User: How does this antibody Fv sit on its target, an RNA-binding protein from an unclassified Achromobacter?

Target: MAALLLTPVEDSTSDEDIRNFLMKYGFPSPDGFKRVPSEGARPAVLVTFDGATEPALQALLPRVNQMFWKNHTVTALVMRAPIE

Starting design: VH: EVQLQQSGPELVQPGASVKISCKTSGYTFTDRFMHWVKQSHGKSLEWIGGINPRNGYTSYKQSFKDKATLTVDKSSSTAYMELNSLTSEDSAVYYCATVGFDYWGQGTLVTVSA VL: DILLTQSPAILSVSPGERVSFSCRASQSSLKQLHWFQQRINGSPRLLIEYISKSVSGIPSRFSGSGSGTDFTLTINSVESEDIADYYCQQNKFGVITFGSGTKLEIK

Modelled complex:
């Protein structure tokens, strides 16, 4: 349904670390993680939320965007899940 | 070690405003969202809102949107909460806390003399 | 807003007894339910996160459980230092609610 793109996220950062980070800020528990190459060789992760709407994620996004986490200043973007 | 040091107690008259500070140390201030919480005497905790100190974004519980204003000063690693138009219902202890609620300030008592 | 109702308001037990604190939510399927301790003149302290996850530095006698609308904090064997108020908390889409609180007294 809705997804969150986080970048940069090192391959060594576990899915559980990502889950804990997002949930601490009030996101629901992620339902899926997909690691993707990012522009400029910065790894990214696409986090999917089966039970969340785009507006609900957009309301939370400014809480985590630009935060320093796991040695990086993280950029977060809300995306529509694939198949839409 | 992480510390959140709040400003001292306030005794104020109805209709006035008060600004509470929460000075942080032991971590990078702009790395963690800051929450504010109200505790009325002898009663439960009530979330007021929070602020992203990196970008200034604020989020408020609906009932506090017209009561509280959250700001930060990055250069002093300090978060602020201003309460306006004080009434006796605003008399409480106010806490700052980091995201995840693992670190809390010591609380600031606000007493509105009626 | 999600309401969290804690019962009873006061628990009175003897040292060494097992005690359980109840937290009932107005909406089902909470995953972010946390527990806090507040001693007299102290700030709240996180005890249990995400219903049942242990927090570093918290004695093992504290545990959490629950699902749906009903959640429980348990102290296996109460000690005198456990005299405090106990609160549950939820965080759903960044909107945070605390429970009404339960005061623990030692006989």
């Amino acid at each position: 349904m809705a997804a969150l793109l986080l970048t940069p996220v090192e391959d060594s950062t576990s899915d559980e670390d990502i889950r804990n980070f997002l949930m601490k800020y009030g996101f629901p528990s992620p339902d899926g993680f997909k690691r993707v190459p990012s522009e400029g060789a910065r790894p990214a992760v696409l986090v999917t939320f089966d039970g969340a709407t785009e507006p609900a994620l957009q309301a939370l996004l400014p809480r985590v965007n630009q935060m320093f986490w796991k040695n990086h200043t993280v950029t977060a973007l809300v995306m529509r899940a694939p198949i839409e | 070690e992480v510390q959140l040091q709040q400003s001292g107690p306030e005794l104020v008259q109805p209709g006035a405003s008060v600004k509470i500070s929460c000075k942080t140390s032991g971590y990078t201030f702009t790395d963690r969202f800051m929450h504010w919480v109200k505790q009325s005497h002898g009663k439960s905790l009530e979330w007021i809102g929070g602020i992203n100190p990196r970008n200034g974004y604020t989020s408020y519980k609906q009932s506090f949107k017209d009561k509280a204003t959250l700001t930060v000063d990055k250069s002093s690693s300090t978060a602020y909460m201003e309460l306006n138009s004080l009434t006796s219902e605003d008399s409480a202890v106010y806490y700052c806390a980091t995201v995840g609620f693992d670190y809390w300030g010591q609380g600031t008592l606000v007493t509105v003399s009626a | 807003d999600i309401l969290l109702t804690q019962s009873p308001a006061i628990l009175s037990v003897s040292p060494g007894e097992r005690v359980s604190f109840s937290c009932r939510a107005s909406q089902s399927s909470l995953k972010q339910l946390h527990w806090f301790q507040q001693r007299i003149n102290g700030s709240p302290r996180l005890l249990i996160e995400y219903i049942s996850k242990s927090v570093s530095g918290i004695p093992s006698r504290f545990s959490g459980s629950g699902s749906g609308t009903d959640f429980t904090l348990t102290i296996n064997s109460v000690e005198s230092e456990d005299i405090a108020d106990y609160y549950c908390q939820q965080n759903k889409f960044g909107v945070i609610t605390f429970g009404s609180g339960t005061k623990l007294e030692i006989k």

Advisor: Structures and binding changes here are all computed, reflecting how a model judges each variant's interface, and none is measured. H: and L: mark the antibody's heavy and light chains, target residues have no prefix, and numbering is sequential along each chain.

CDR-H2 lies along P62 to M67, while H:F33 and H:V99 pack on Y25. L:Q32 and L:Y50 meet the helical M23, and L:F93 rests against P28, A52, A56 and L60.

User: Characterise the effect of the first mutation, H:R54->N, on binding.

Advisor: Neutral: predicted binding is about the same. This CDR-H2 arginine packs on the strand residue Q66, while asparagine hydrogen-bonds to its backbone, apparently an even trade. The starting design remains the working design.

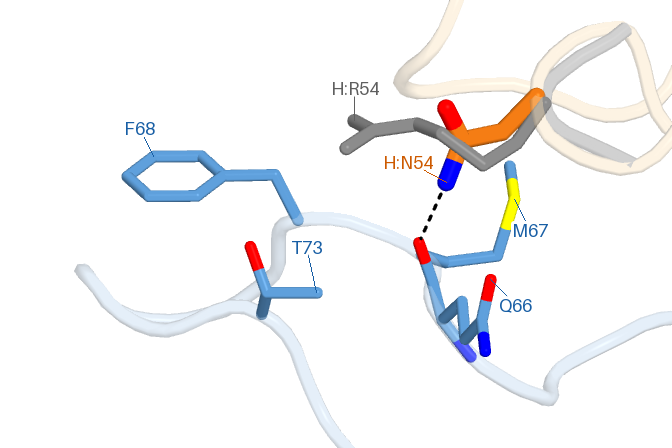
H:R54->N near Q66, M67, F68 and T73, with the old side chain gray, the new one orange and target residues blue. Dashes in these pictures mark polar contacts in a single prediction; a bond that most other predictions lack is treated as absent in the text.

User: Is H:T30->S a gain-of-affinity substitution?

Advisor: No, predicted affinity is essentially unchanged. Either residue only grazes M67 from CDR-H1, so the missing methyl probably matters little. L:Y50 gains a hydrogen bond to the K24 backbone, to no evident benefit. Threonine stays.

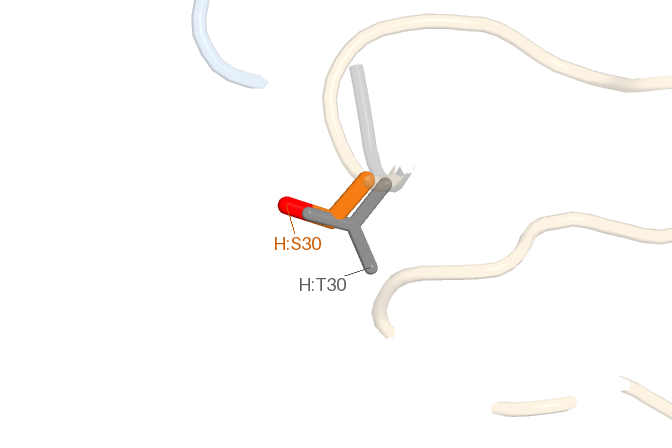
H:T30->S, with no target residue close enough to draw.

User: Should I expect H:N52->D to boost binding?

Advisor: No, expect a steep decline. This CDR-H2 asparagine hydrogen-bonds to the backbone of P62 and R63 and packs on M67. The aspartate variant cannot be placed reliably. Aspartate has a similar shape but lacks the amide donor, so it may face backbone carbonyls with an unwelcome charge. Asparagine stays.

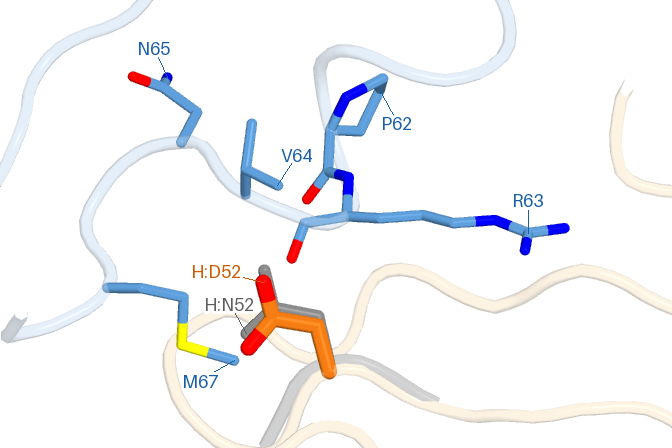
H:N52->D laid onto the earlier design's pose, beside P62, R63, N65 and M67.

User: How would you describe the impact of H:R32->G + H:N52->M?

Advisor: Strongly negative, most likely. Glycine removes a CDR-H1 positive charge near K24 and only brushes Y25. Methionine still packs on M67 but cannot make asparagine's hydrogen bonds, and L:F93 loses its backbone bond to G26. The previous trial makes H:N52->M a suspect, though the pair cannot be separated. Neither is kept.

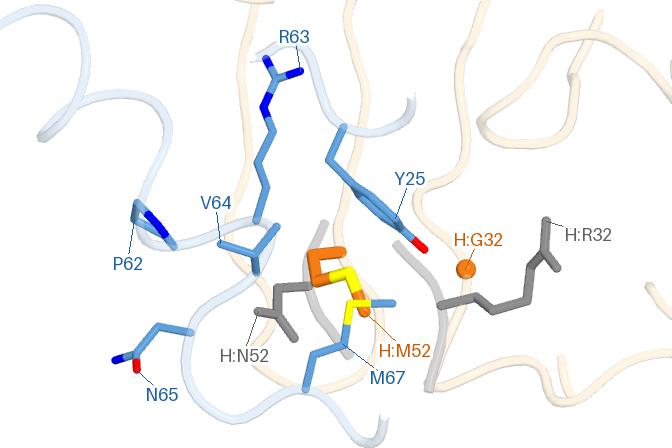
H:R32->G + H:N52->M near Y25, P62, R63 and M67.

User: What's the verdict on L:N91->D?

Advisor: Favourable: predicted binding improves. This CDR-L3 asparagine lightly touches M23 through G26, and aspartate skims just Y25 and G26. L:Y50 gains the K24 backbone bond, but that brought no benefit with H:T30->S. The contacts explain little, although a negative charge may suit a site containing K24 and R63. L:D91 joins the working design.

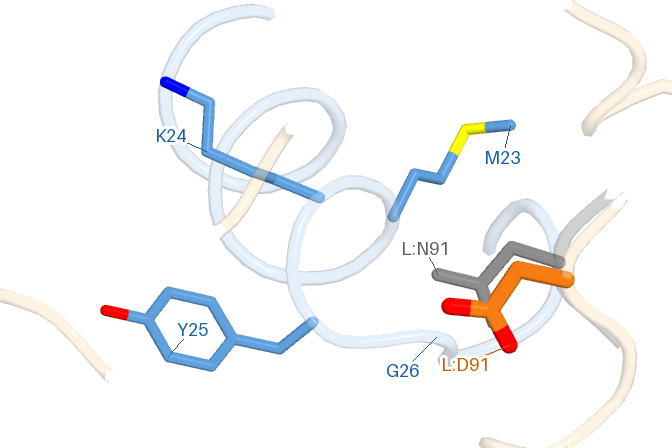
L:N91->D beside M23, K24, Y25 and G26.

User: Characterise the effect of H:R54->N + L:F93->M.

Advisor: Favourable: modelled binding improves. In this background, both arginine and asparagine pack on Q66 and bond to its backbone. In CDR-L3, flexible methionine keeps the G26 backbone bond and hydrophobic packing on P28, A56 and L60, but loses A52. H:F33 gains a backbone bond to Y25, while H:D31 leaves F68. H:R54->N was neutral earlier, but in another background, so neither mutation earns sole credit. Both are carried forward.

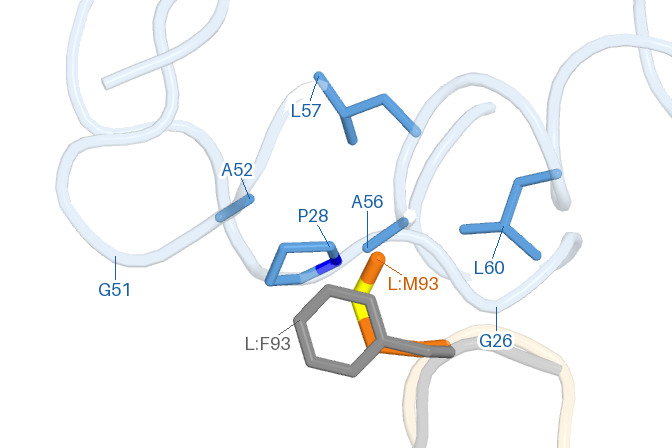
L:F93->M among G26, P28, A52, A56 and L60.

User: Is L:Y50->K a gain-of-affinity substitution?

Advisor: No, predicted affinity falls sharply. The CDR-L2 tyrosine packs on M23 and hydrogen-bonds to the K24 backbone. With lysine, the model finds no dependable binding arrangement. Losing the ring and putting a positive charge near K24 could both contribute. Tyrosine stays.

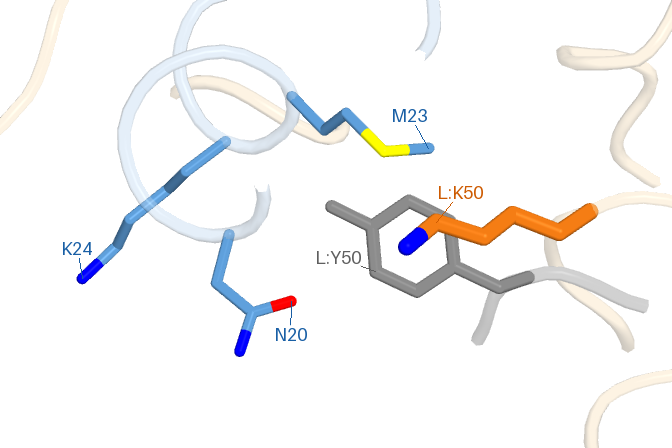
L:Y50->K near N20, M23 and K24.

User: Should I expect H:N52->Y to boost binding?

Advisor: No, expect a large drop. Asparagine now bonds to the backbone of P62, R63 and N65 while packing on M67, and the tyrosine variant's placement is uncertain. Alongside the aspartate and methionine results, this suggests a need for both small size and an amide. The mutation is dropped.

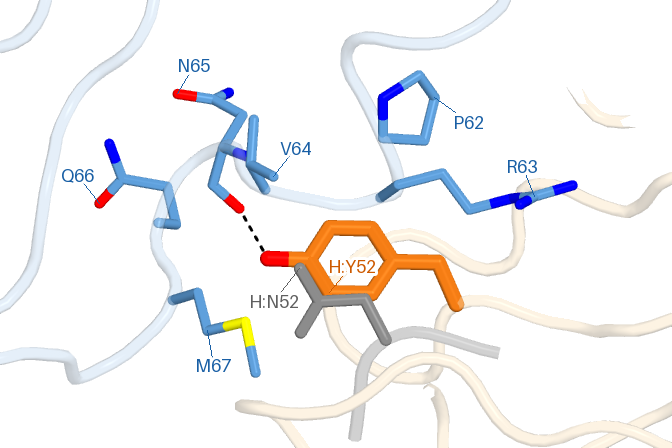
H:N52->Y beside P62, R63, N65 and M67.

User: How would you describe the impact of H:F33->N + H:S59->N?

Advisor: Negligible, most likely. In CDR-H1, H:N33 keeps the packing and backbone bond with Y25 but swaps ring packing on R63 for a bond to its backbone. In CDR-H2, H:N59 packs on and bonds to R63, which serine hardly reaches. H:N54 loses its Q66 bond, so gains and losses may cancel. Neither mutation is adopted.

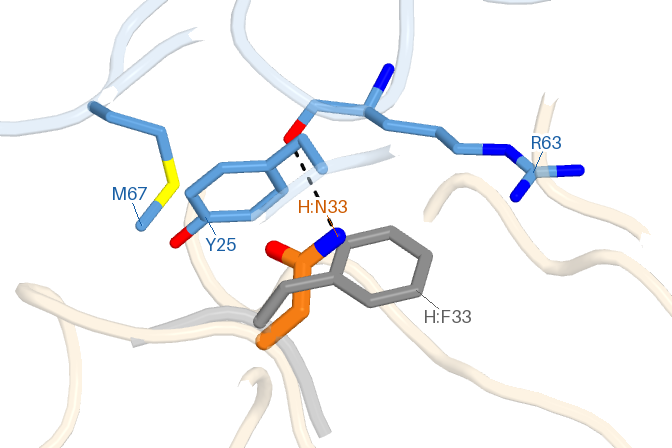
H:F33->N near Y25, R63 and M67.

User: What's the verdict on H:N54->L?

Advisor: Unfavourable, with weaker predicted binding. Leucine packs on Q66 but loses the bond to its backbone. H:N52 also loses N65 and M67, and H:F33 its Y25 bond. Since arginine and asparagine performed alike, this position seems to prefer a polar side chain. Asparagine stays.

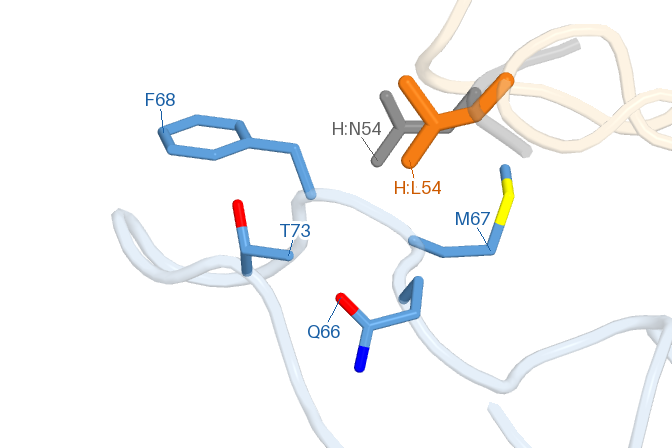
H:N54->L near Q66, M67, F68 and T73.

User: Characterise the effect of the reversal L:D91->N.

Advisor: Unfavourable: computed binding suffers. Both residues skim K24, Y25 and G26, but only aspartate also reaches R63, and H:F33 loses its Y25 bond in the variant. The side chains are nearly the same size, so the results in both directions point to charge. Aspartate stays.

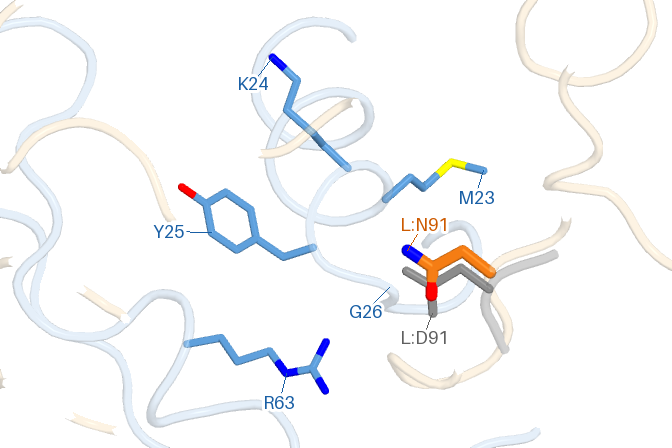
L:D91->N near K24, Y25, G26 and R63.

User: Is H:R32->L + H:G100->A a gain-of-affinity change?

Advisor: No, it greatly reduces predicted affinity. Leucine removes the like charge near K24 and just brushes Y25 and M67. In CDR-H3, alanine packs on K24, which glycine scarcely touches, while H:F33 loses its Y25 bond. These contacts hardly explain so large a loss. Either mutation might disturb its loop, and neither is kept.

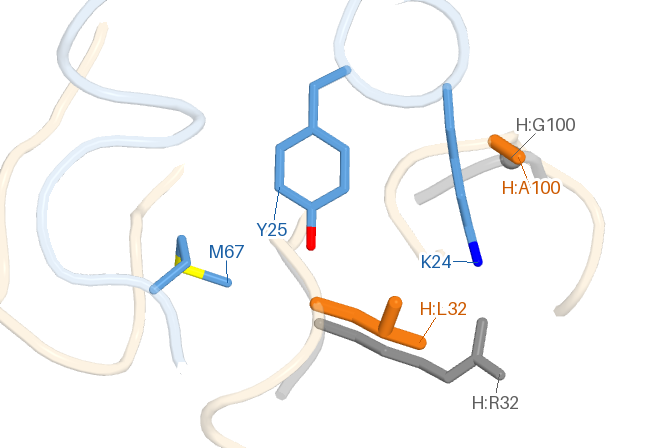
H:R32->L + H:G100->A near K24, Y25 and M67.

User: Should I expect L:Y50->T to boost binding?

Advisor: No, expect a major decline. Threonine makes no lasting target contact, giving up both M23 and K24. L:D91 forms a salt bridge with R63, but bonds from H:F33 to Y25 and H:N52 to R63 disappear. A hydroxyl apparently needs the ring's reach and packing surface here. Tyrosine stays.

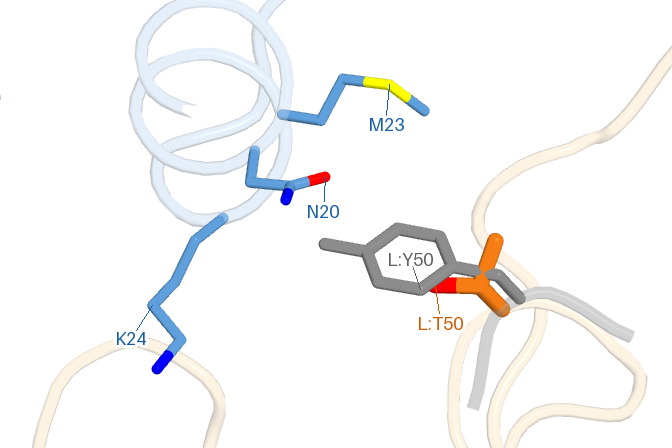
L:Y50->T near N20, M23 and K24.

User: How would you describe the impact of L:K31->G + L:M93->F?

Advisor: Positive, most likely. Glycine removes a CDR-L1 lysine that only grazes M23 and S29. Phenylalanine regains A52 alongside P28, A56 and L60, though the G26 backbone bond goes. H:D102 gains a salt bridge with K24, H:N54 bonds to T73 and H:D31 to Y25, while H:N52 loses its P62 and R63 bonds. The interface seems to resettle, and the credit cannot be divided. Both enter the working design.

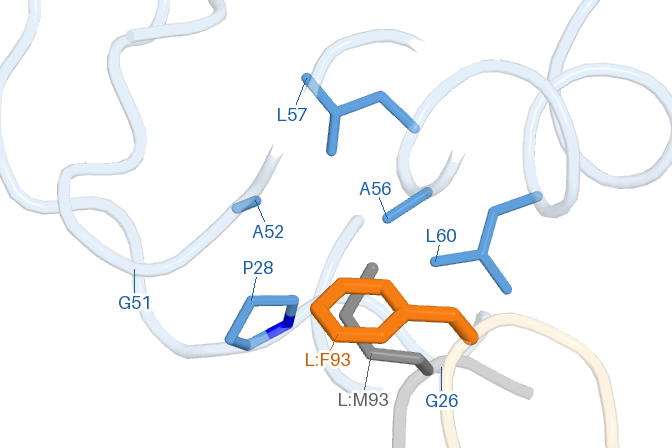
L:M93->F among G26, P28, A52, A56 and L60.

User: What's the verdict on H:N54->Y + L:Y50->W?

Advisor: Unfavourable, with much weaker predicted binding. H:Y54 packs on F68 and T73 and keeps the T73 hydrogen bond, but loses the Q66 backbone. L:W50 packs on M23 without tyrosine's bonds to the M23 and K24 backbone. Aromatic bulk seems a poor substitute for those bonds, though either mutation could be responsible. Both are dropped.

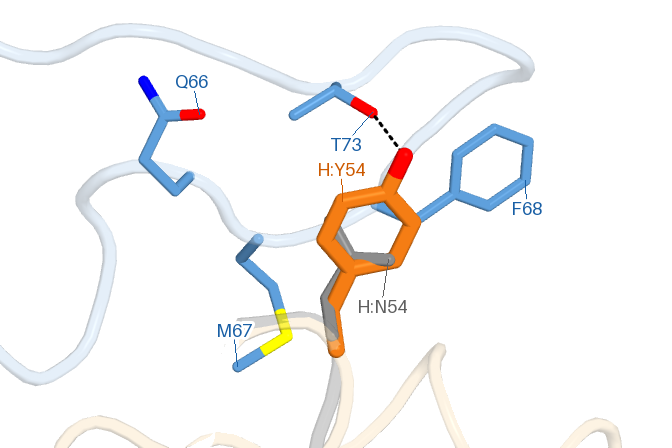
H:N54->Y near Q66, M67, F68 and T73.

User: Characterise the effect of H:V99->Q + L:Y50->V.

Advisor: Unfavourable: predicted binding suffers badly. In CDR-H3, glutamine keeps Y25 and bonds to the R63 backbone but gives up valine's packing on K24. L:V50 packs on M23 yet loses the backbone bonds, and H:F33 stops packing on Y25. Losing tyrosine fits the earlier declines, so glutamine's own effect is unclear. Neither is kept.

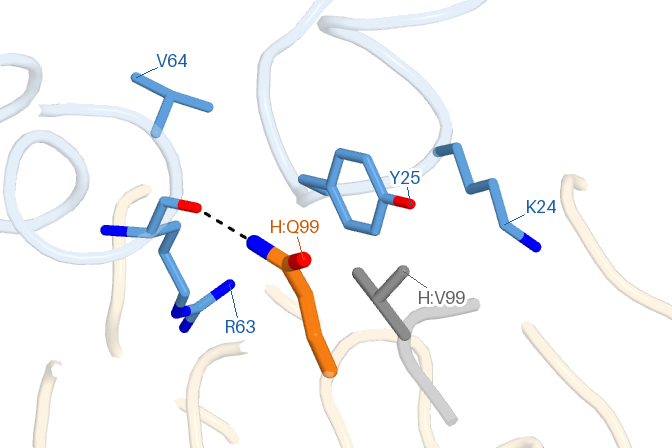
H:V99->Q near K24, Y25, R63 and V64.

User: Is L:Q32->M + L:D91->S a gain-of-affinity change?

Advisor: No, modelled affinity drops steeply. In CDR-L1, methionine packs on M23, G26 and F27 but cannot make glutamine's bonds to the M23 and F27 backbone. Serine loses the salt bridge that L:D91 now makes with R63, and L:Y50 loses its K24 bond. Both mutations remove plausible polar anchors, so the blame is unresolved. Neither is kept.

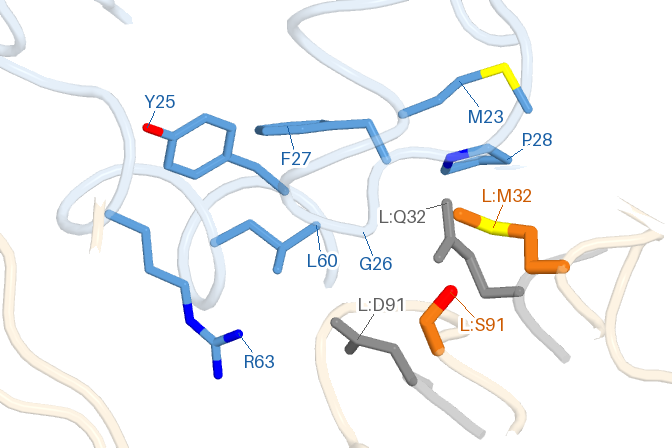
L:Q32->M + L:D91->S near M23, G26, F27 and R63.

User: Which design is best overall, and what does this target want?

Advisor: The best carries H:R54->N + L:K31->G + L:N91->D, with L:F93 restored. It is predicted to bind far better than the starting design, with a confidently modelled interface.

Final design: VH: EVQLQQSGPELVQPGASVKISCKTSGYTFTDRFMHWVKQSHGKSLEWIGGINPNNGYTSYKQSFKDKATLTVDKSSSTAYMELNSLTSEDSAVYYCATVGFDYWGQGTLVTVSA VL: DILLTQSPAILSVSPGERVSFSCRASQSSLGQLHWFQQRINGSPRLLIEYISKSVSGIPSRFSGSGSGTDFTLTINSVESEDIADYYCQQDKFGVITFGSGTKLEIK

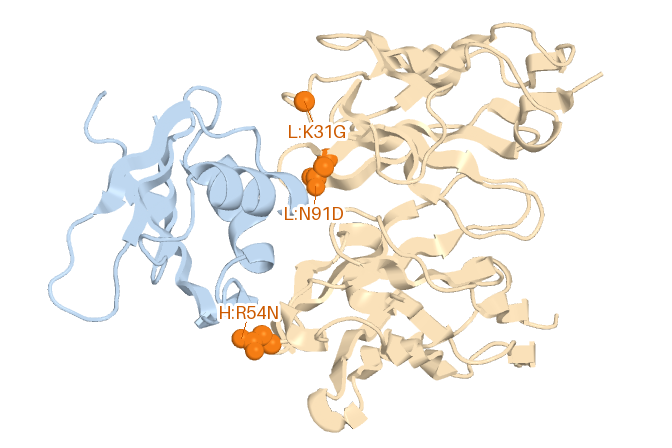
The whole final complex, with the target pale blue, the binder pale orange and side chains that differ from the start as orange spheres.

The predictions favour polar side chains that reach the target's backbone. The clearest cases are H:N52, a small amide finally bonding to N65 and Q66, and L:Y50, which combines packing and hydrogen bonds at M23 and K24. H:N54 serves Q66 and T73, and L:Q32 serves M23 and F27, though the latter is never mutated alone.

They also favour acidic partners for the basic residues: L:D91 for R63 and, on contact evidence only, H:D102 for K24. Hydrophobic packing comes from H:V99 and H:F33 at Y25, and from L:F93 at P28, A52, A56 and L60. Improved designs include both phenylalanine and methionine at that last position.

The predictions argue against replacing H:N52 or L:Y50, neutralising L:D91, or trading backbone hydrogen bonds for hydrophobic bulk. H:R32 also deserves caution: despite its like charge near K24, both paired mutations that remove it are predicted to bind far worse.